User: My target is Immunity protein 50 of a polymorphic toxin system, from Streptosporangiaceae.

Target sequence: MGDDRYPGRLVLPLSFPGRRFRMWSYLPTHSELVLRTEFDPSAPHIELLFKPVHRIDLPVTMDGGLIIDVGDHPADDANTAVTFTVANDHFTGHVIADHLLLREEQRAKYSPFSLFHGYLRSDFTR

Starting minibinder: MIYDLILKYKGKEYIIKVMKPLEDGIKYTVEYEGIESDLFFSNKELRQGEKENSLRIVLKERN

How does the binder sit?

Reply: All structures here are computed, and every verdict on binding reflects a prediction, not a measurement.

The binder's fifth strand pairs with a target strand: binder Leu55, Ile57 and Leu59 form backbone hydrogen bonds with target Val60, Leu58 and Ile56, while binder Arg56 makes a salt bridge with target Asp57. At one end, binder Tyr3 and Leu5 rest on target His54 and Tyr26. At the other, the binder's helix meets the target loop from Thr61 to Asp63. Each trial modifies the template, the best design so far.

User: What does M1R + V18S do?

Reply: Neither Met1, in a binder loop, nor Val18, in its second strand, has a steady target contact. The variant is a better predicted binder and becomes the template. Binder Arg1 only grazes target Asp77 and Ser18 finds no partner, so the contacts explain little.

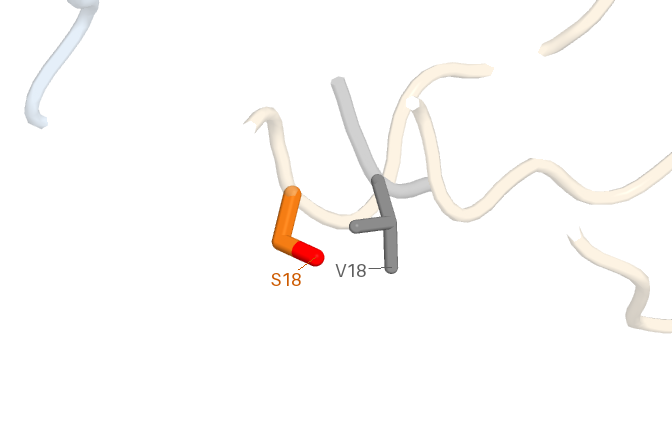
V18S, with the old side chain gray and the new one orange; target residues, blue in close-ups, are too distant to appear here. These views use one predicted model apiece and draw its polar contacts as dashes; the text goes by what most predictions agree on, which may be fewer bonds.

User: And P21R, in the second strand?

Reply: Binder Pro21 lies against target Trp24. The substitution is expected to reduce affinity greatly. The binder docks differently, with Arg21 against target Arg55 and Ile56, taking the backbone partner that binder Leu59 has in the template.

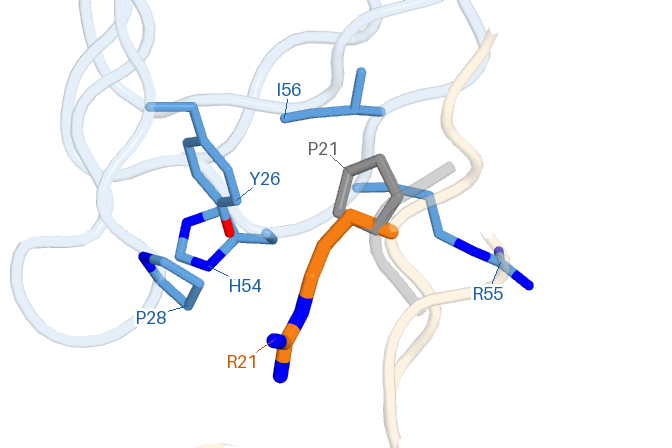
P21R near target Arg55 and Ile56, with the old binder laid onto the new pose.

User: What about P21Y at that same Trp24 contact?

Reply: It is about level by the score, so the template stays. The tyrosine touches target Arg22 and Trp24 and hydrogen-bonds to the Met23 backbone. Binder Leu5 gains target Met23, but binder Ile26 loses target Arg22, so gains and losses may cancel.

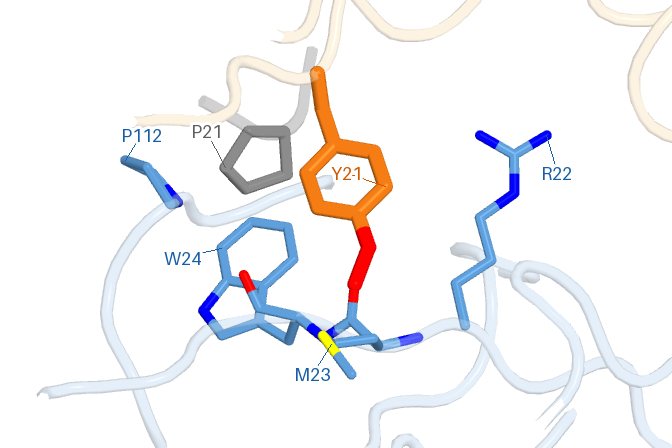
P21Y with target Arg22, Met23 and Trp24.

User: How does M19I fare?

Reply: Binder Met19, also in the second strand, rests on target Ser25. This variant is a poorer predicted binder. Isoleucine only brushes target Met23 and Trp24, probably because its shorter, branched side chain lacks the reach.

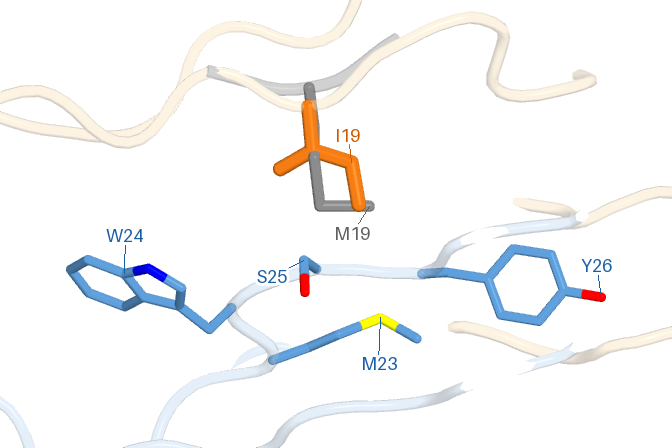
M19I beside target Met23, Trp24 and Ser25.

User: What happens with L59A?

Reply: Binder Leu59 nestles among target Tyr26, Val53, Arg55 and Ile56. Alanine is far inferior by the score, and the binder can no longer be placed reliably. A lone methyl group presumably leaves this largely hydrophobic patch unfilled.

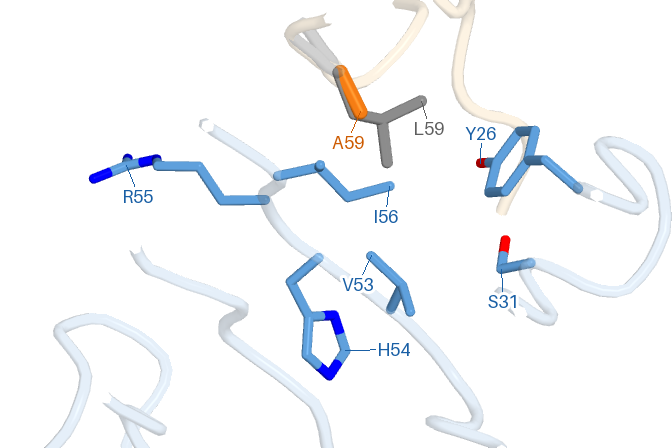
L59A with target Tyr26, Val53, Arg55 and Ile56.

User: And Y3D + L46F?

Reply: Binder Tyr3, in the first strand, touches target His54, and Leu46, in the binder's helix, touches target Thr61. The pair gives a much poorer predicted binder with no dependable pose. Either the lost ring or the bulkier helix residue could be responsible.

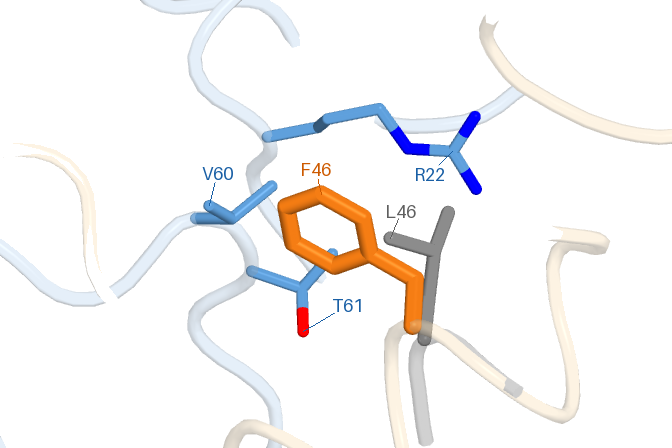
L46F near target Val60 and Thr61, with the variant laid onto the earlier design's pose.

User: What if L46K alone alters that Thr61 contact?

Reply: Predicted affinity hardly changes, and the template is kept. Lysine lies along target Val60 and Thr61, its hydrocarbon stem perhaps standing in for leucine. The pose shifts: binder Leu5 and Met19 gain contacts, Tyr3 and Ile26 lose theirs, and Pro21 moves from target Trp24 to Arg22.

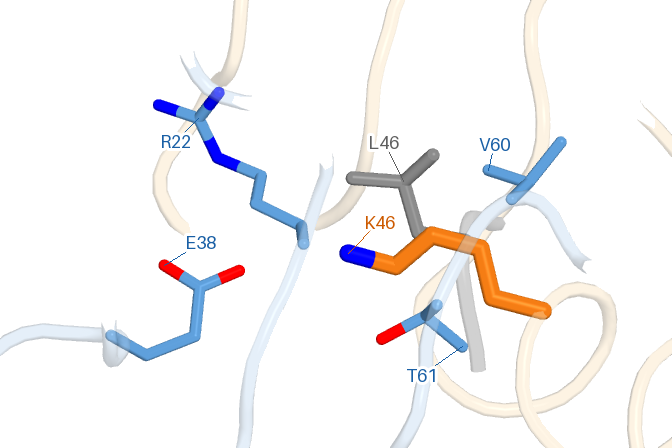
L46K with target Arg22, Val60 and Thr61.

User: How about R47Q + R56I + I57V?

Reply: Binder Arg47, in the helix, is near the like-charged target Arg20. Binder Arg56 pairs with target Asp57, and binder Ile57 sits against target Met23 and Val60. Together the substitutions are expected to reduce affinity sharply, and the docking becomes uncertain. Removing the salt bridge and trimming a hydrophobic contact may outweigh any relief of repulsion.

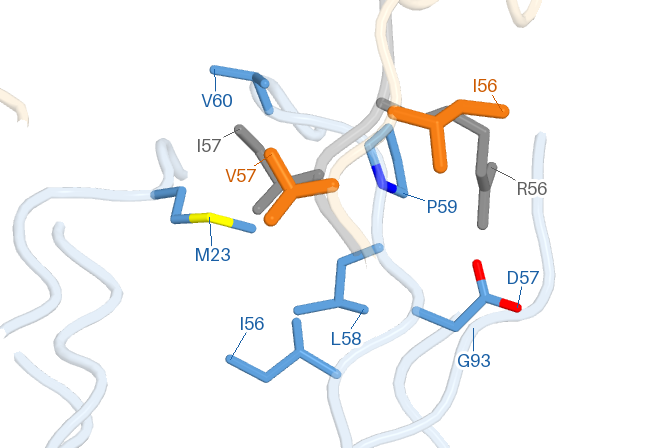
R56I + I57V with target Met23, Asp57 and Val60.

User: What comes of E50K + V58M + L59W?

Reply: Binder Glu50 hydrogen-bonds to target Thr61 and the Asp63 backbone, binder Val58 touches target Asp57, and binder Leu59 occupies the patch by target Tyr26. The result is far inferior by the score. The binder relocates, with Lys50 bridging to target Asp98 and the tryptophan against target Gly8, Arg9, Leu10 and Val82. Tryptophan may be too large for the original site, though it is not tested alone.

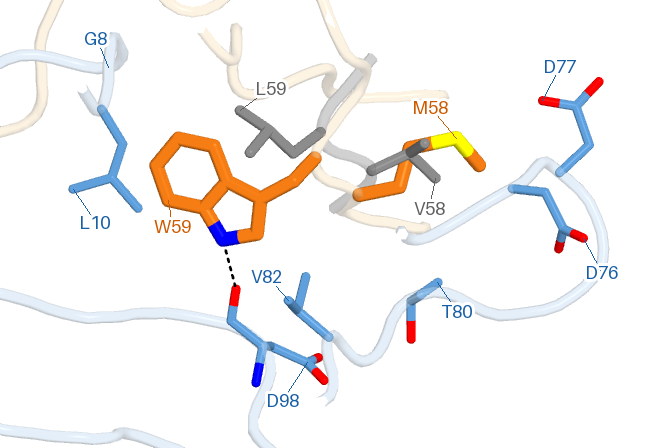
V58M + L59W near target Leu10, Val82 and Asp98, with the old binder laid onto the new pose.

User: And M19F + K20E + E50Q?

Reply: Binder Met19 meets target Ser25, binder Lys20 has no steady partner, and Glu50 holds the target loop despite the nearby negative charge of target Asp63. This is a comparable predicted binder, so nothing carries forward. Phenylalanine spreads over target Met23, Trp24, Ser25 and Phe124, while binder Glu20 stays free. Glutamine removes the repulsion but loses the hydrogen bond to target Thr61. These effects may offset one another.

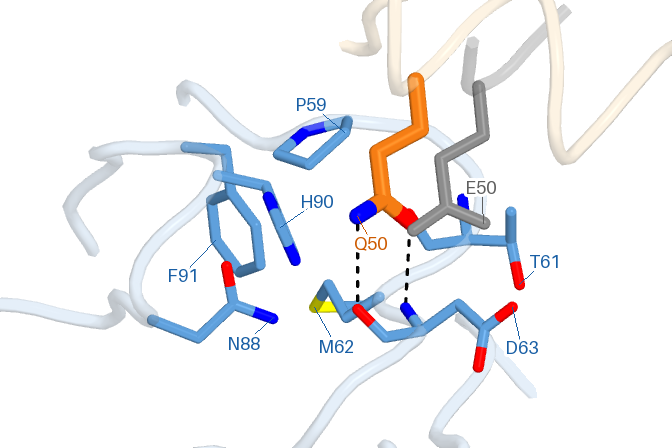
E50Q with target Thr61, Met62 and Asp63.

User: What does P21F + L22D + R56V give?

Reply: Binder Pro21 rests on target Trp24, binder Leu22 skims target Arg22, and Arg56 supplies the salt bridge. The variant is a far poorer predicted binder, without a trustworthy pose. Losing the bridge is one plausible cause, but the second-strand substitutions could also contribute.

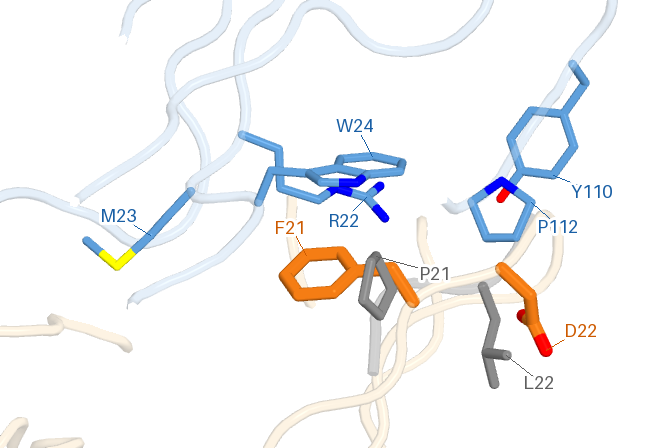
P21F + L22D near target Arg22 and Trp24, with the variant laid onto the earlier design's pose.

User: What about N43D, in the helix?

Reply: Binder Asn43 hydrogen-bonds to target Arg22. Aspartate is expected to reduce affinity. Although an acid might seem a natural partner for arginine, it makes no lasting target contact, so the lost hydrogen bond is the likely cost.

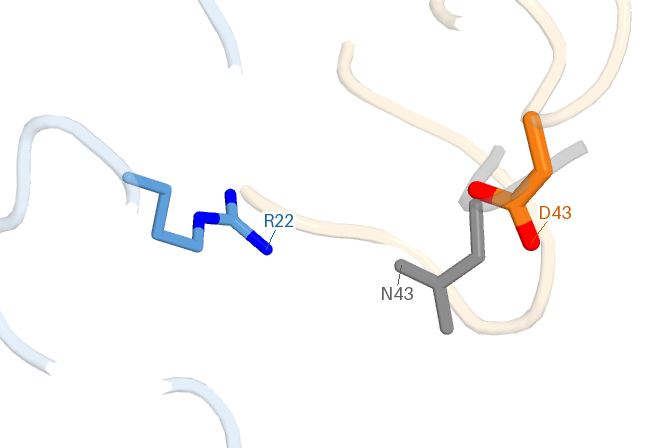
N43D with target Arg22.

User: And I26L + E50Y + V58I?

Reply: Binder Ile26, in the third strand, leans on target Arg22, binder Glu50 bonds to the target loop, and binder Val58 meets target Asp57. By the score this combination is far inferior, and its placement is unreliable. Tyrosine may disrupt the hydrogen bonds to the loop, but the subtler substitutions cannot be cleared.

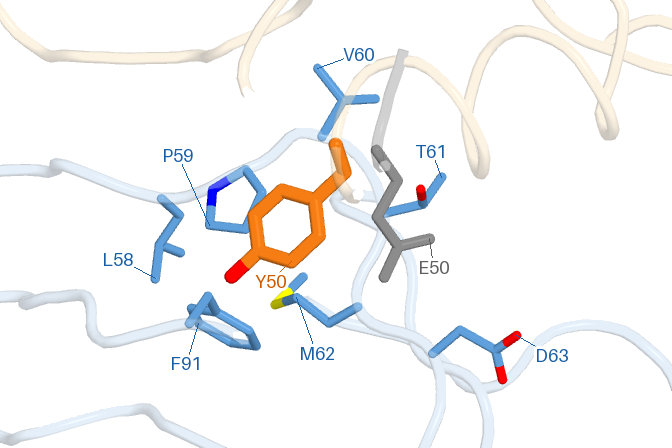
E50Y near target Thr61, Met62 and Asp63, with the variant laid onto the earlier design's pose.

User: How does I26Y do at that Arg22 contact?

Reply: It makes a much poorer predicted binder. No clear pose emerges, so it is only an inference that the ring is too bulky there.

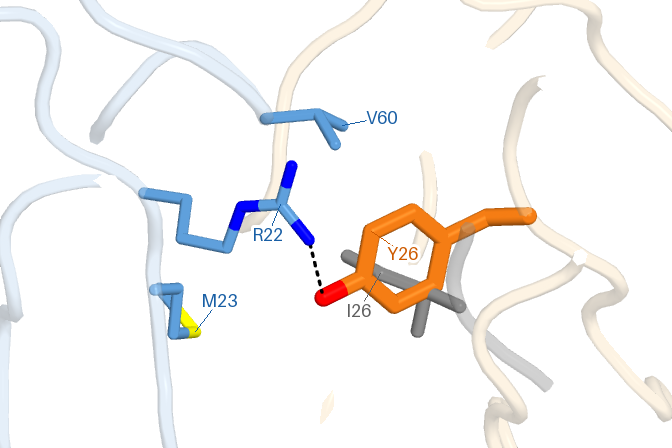
I26Y with target Arg22, Met23 and Val60.

User: What about L46I?

Reply: Binder Leu46 touches target Thr61. Its isomer is expected to reduce affinity greatly. Isoleucine keeps that contact, while binder Ile26 loses target Arg22. The same loss accompanies the neutral P21Y and L46K, so the contacts do not explain this result.

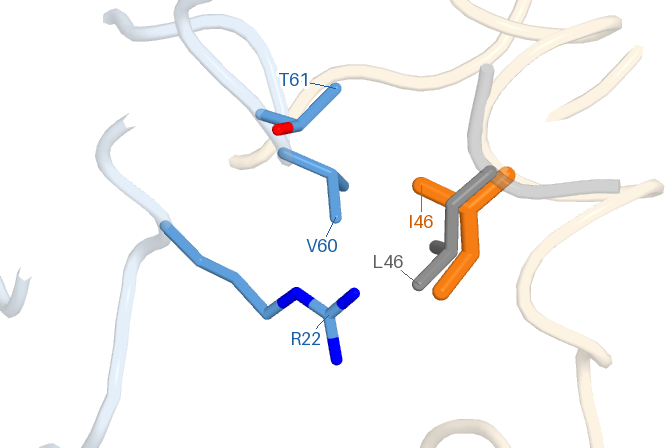
L46I with target Arg22, Val60 and Thr61.

User: And R1M + Y28F + K44E?

Reply: Binder Arg1 grazes target Asp77, Tyr28 in the binder's third strand just reaches target Val60, and Lys44 in its helix has no steady partner. The variant is superior by the score and becomes the template. Binder Phe28 now sits against target Val60, while the restored Met1 and new Glu44 make no steady contact. Removing a hydroxyl may suit the nonpolar valine, but the trial cannot assign credit.

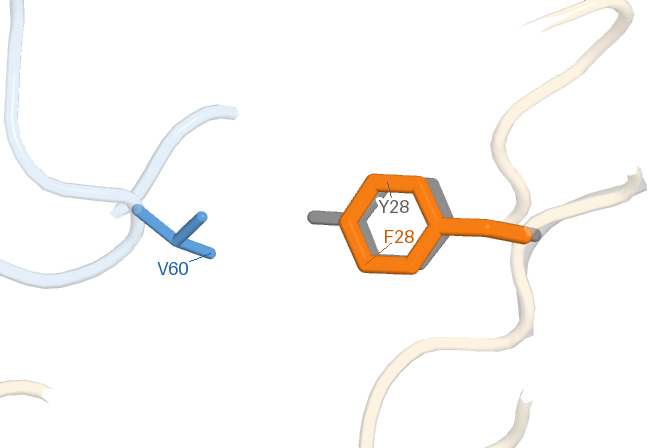
Y28F with target Val60.

User: What does L5A + L59M do?

Reply: Binder Leu5 and Leu59 both touch target Tyr26, with Leu59 also meeting target Val53, Arg55 and Ile56. The pair is far inferior by the score. Those contacts survive, and methionine also reaches target His54, which binder Tyr3 loses. The contacts hardly account for so large a drop; perhaps the leucines fit more snugly.

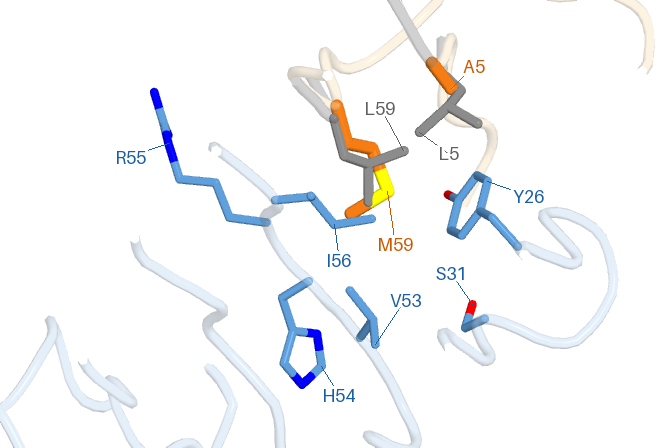
L5A + L59M with target Tyr26, His54 and Ile56.

User: How about Y3F + L55F + R56K?

Reply: Binder Tyr3 rests on target His54, and binder Leu55 on target Val60. Binder Arg56 bonds to both target Asp57 and the Thr92 backbone. A large reduction in affinity is expected, with no reliable docking. Lysine keeps the charge but may miss arginine's hydrogen bonds, and binder Phe55 may crowd the strand pairing; neither is isolated.

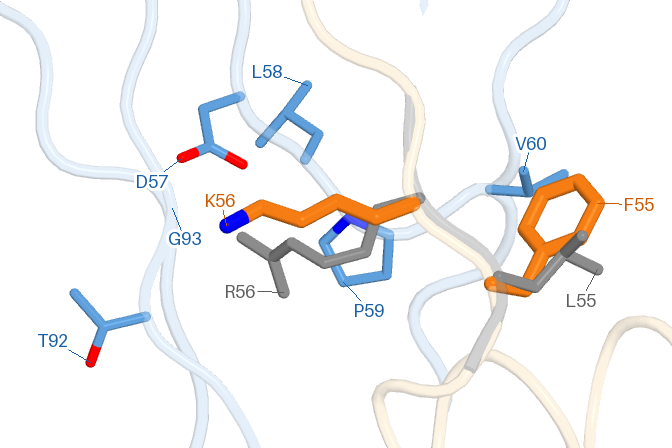
L55F + R56K near target Asp57, Val60 and Thr92, with the variant laid onto the earlier design's pose.

User: And M19F alone?

Reply: In this template, binder Met19 touches target Met23 and Ser25. The substitution is expected to enhance affinity and is kept. The ring covers target Met23, Trp24, Ser25 and Tyr26, and its broad face probably suits this partly aromatic stretch. In the earlier neutral trial, the accompanying substitutions or the different template may have masked the benefit.

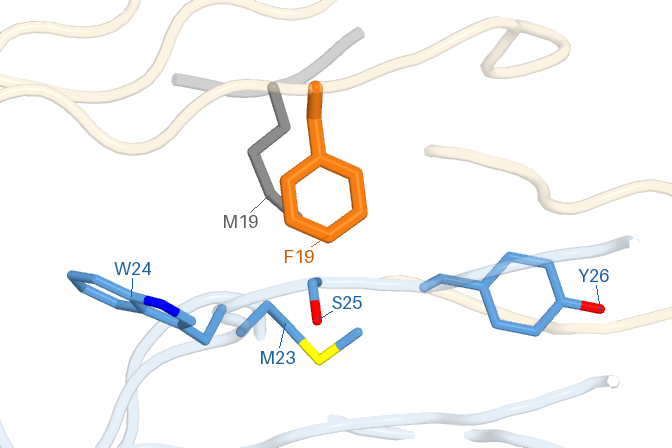
M19F with target Met23, Trp24, Ser25 and Tyr26.

User: Which design is best overall?

Reply: The one carrying V18S + M19F + Y28F + K44E, a far better predicted binder than the start, with a confidently modelled interface.

Its sequence: MIYDLILKYKGKEYIIKSFKPLEDGIKFTVEYEGIESDLFFSNEELRQGEKENSLRIVLKERN

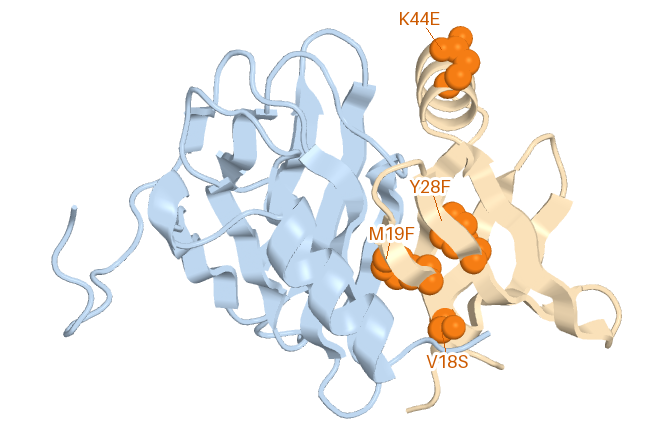
The final complex, with the target pale blue, the binder pale orange and side chains that differ from the start as orange spheres.

User: What does this target want from a binder?

Reply: The predictions favor a strand paired with target Ile56 to Val60, carrying aliphatic side chains at binder positions 55, 57 and 59. Leu59 has the most direct support. Arginine at binder position 56, facing target Asp57, also appears preferred, though it is only replaced in combinations.

Around that strand, they favor phenylalanine at binder position 19, over target Met23 to Tyr26, and possibly at 28, against target Val60. They also favor keeping binder Ile26 and Asn43 beside target Arg22, leucine or lysine at binder position 46, and probably glutamate or glutamine at 50 to bond with the target loop.

In the binder, they argue against alanine at 59, isoleucine at 19 or 46, arginine at 21, tyrosine at 26 and aspartate at 43.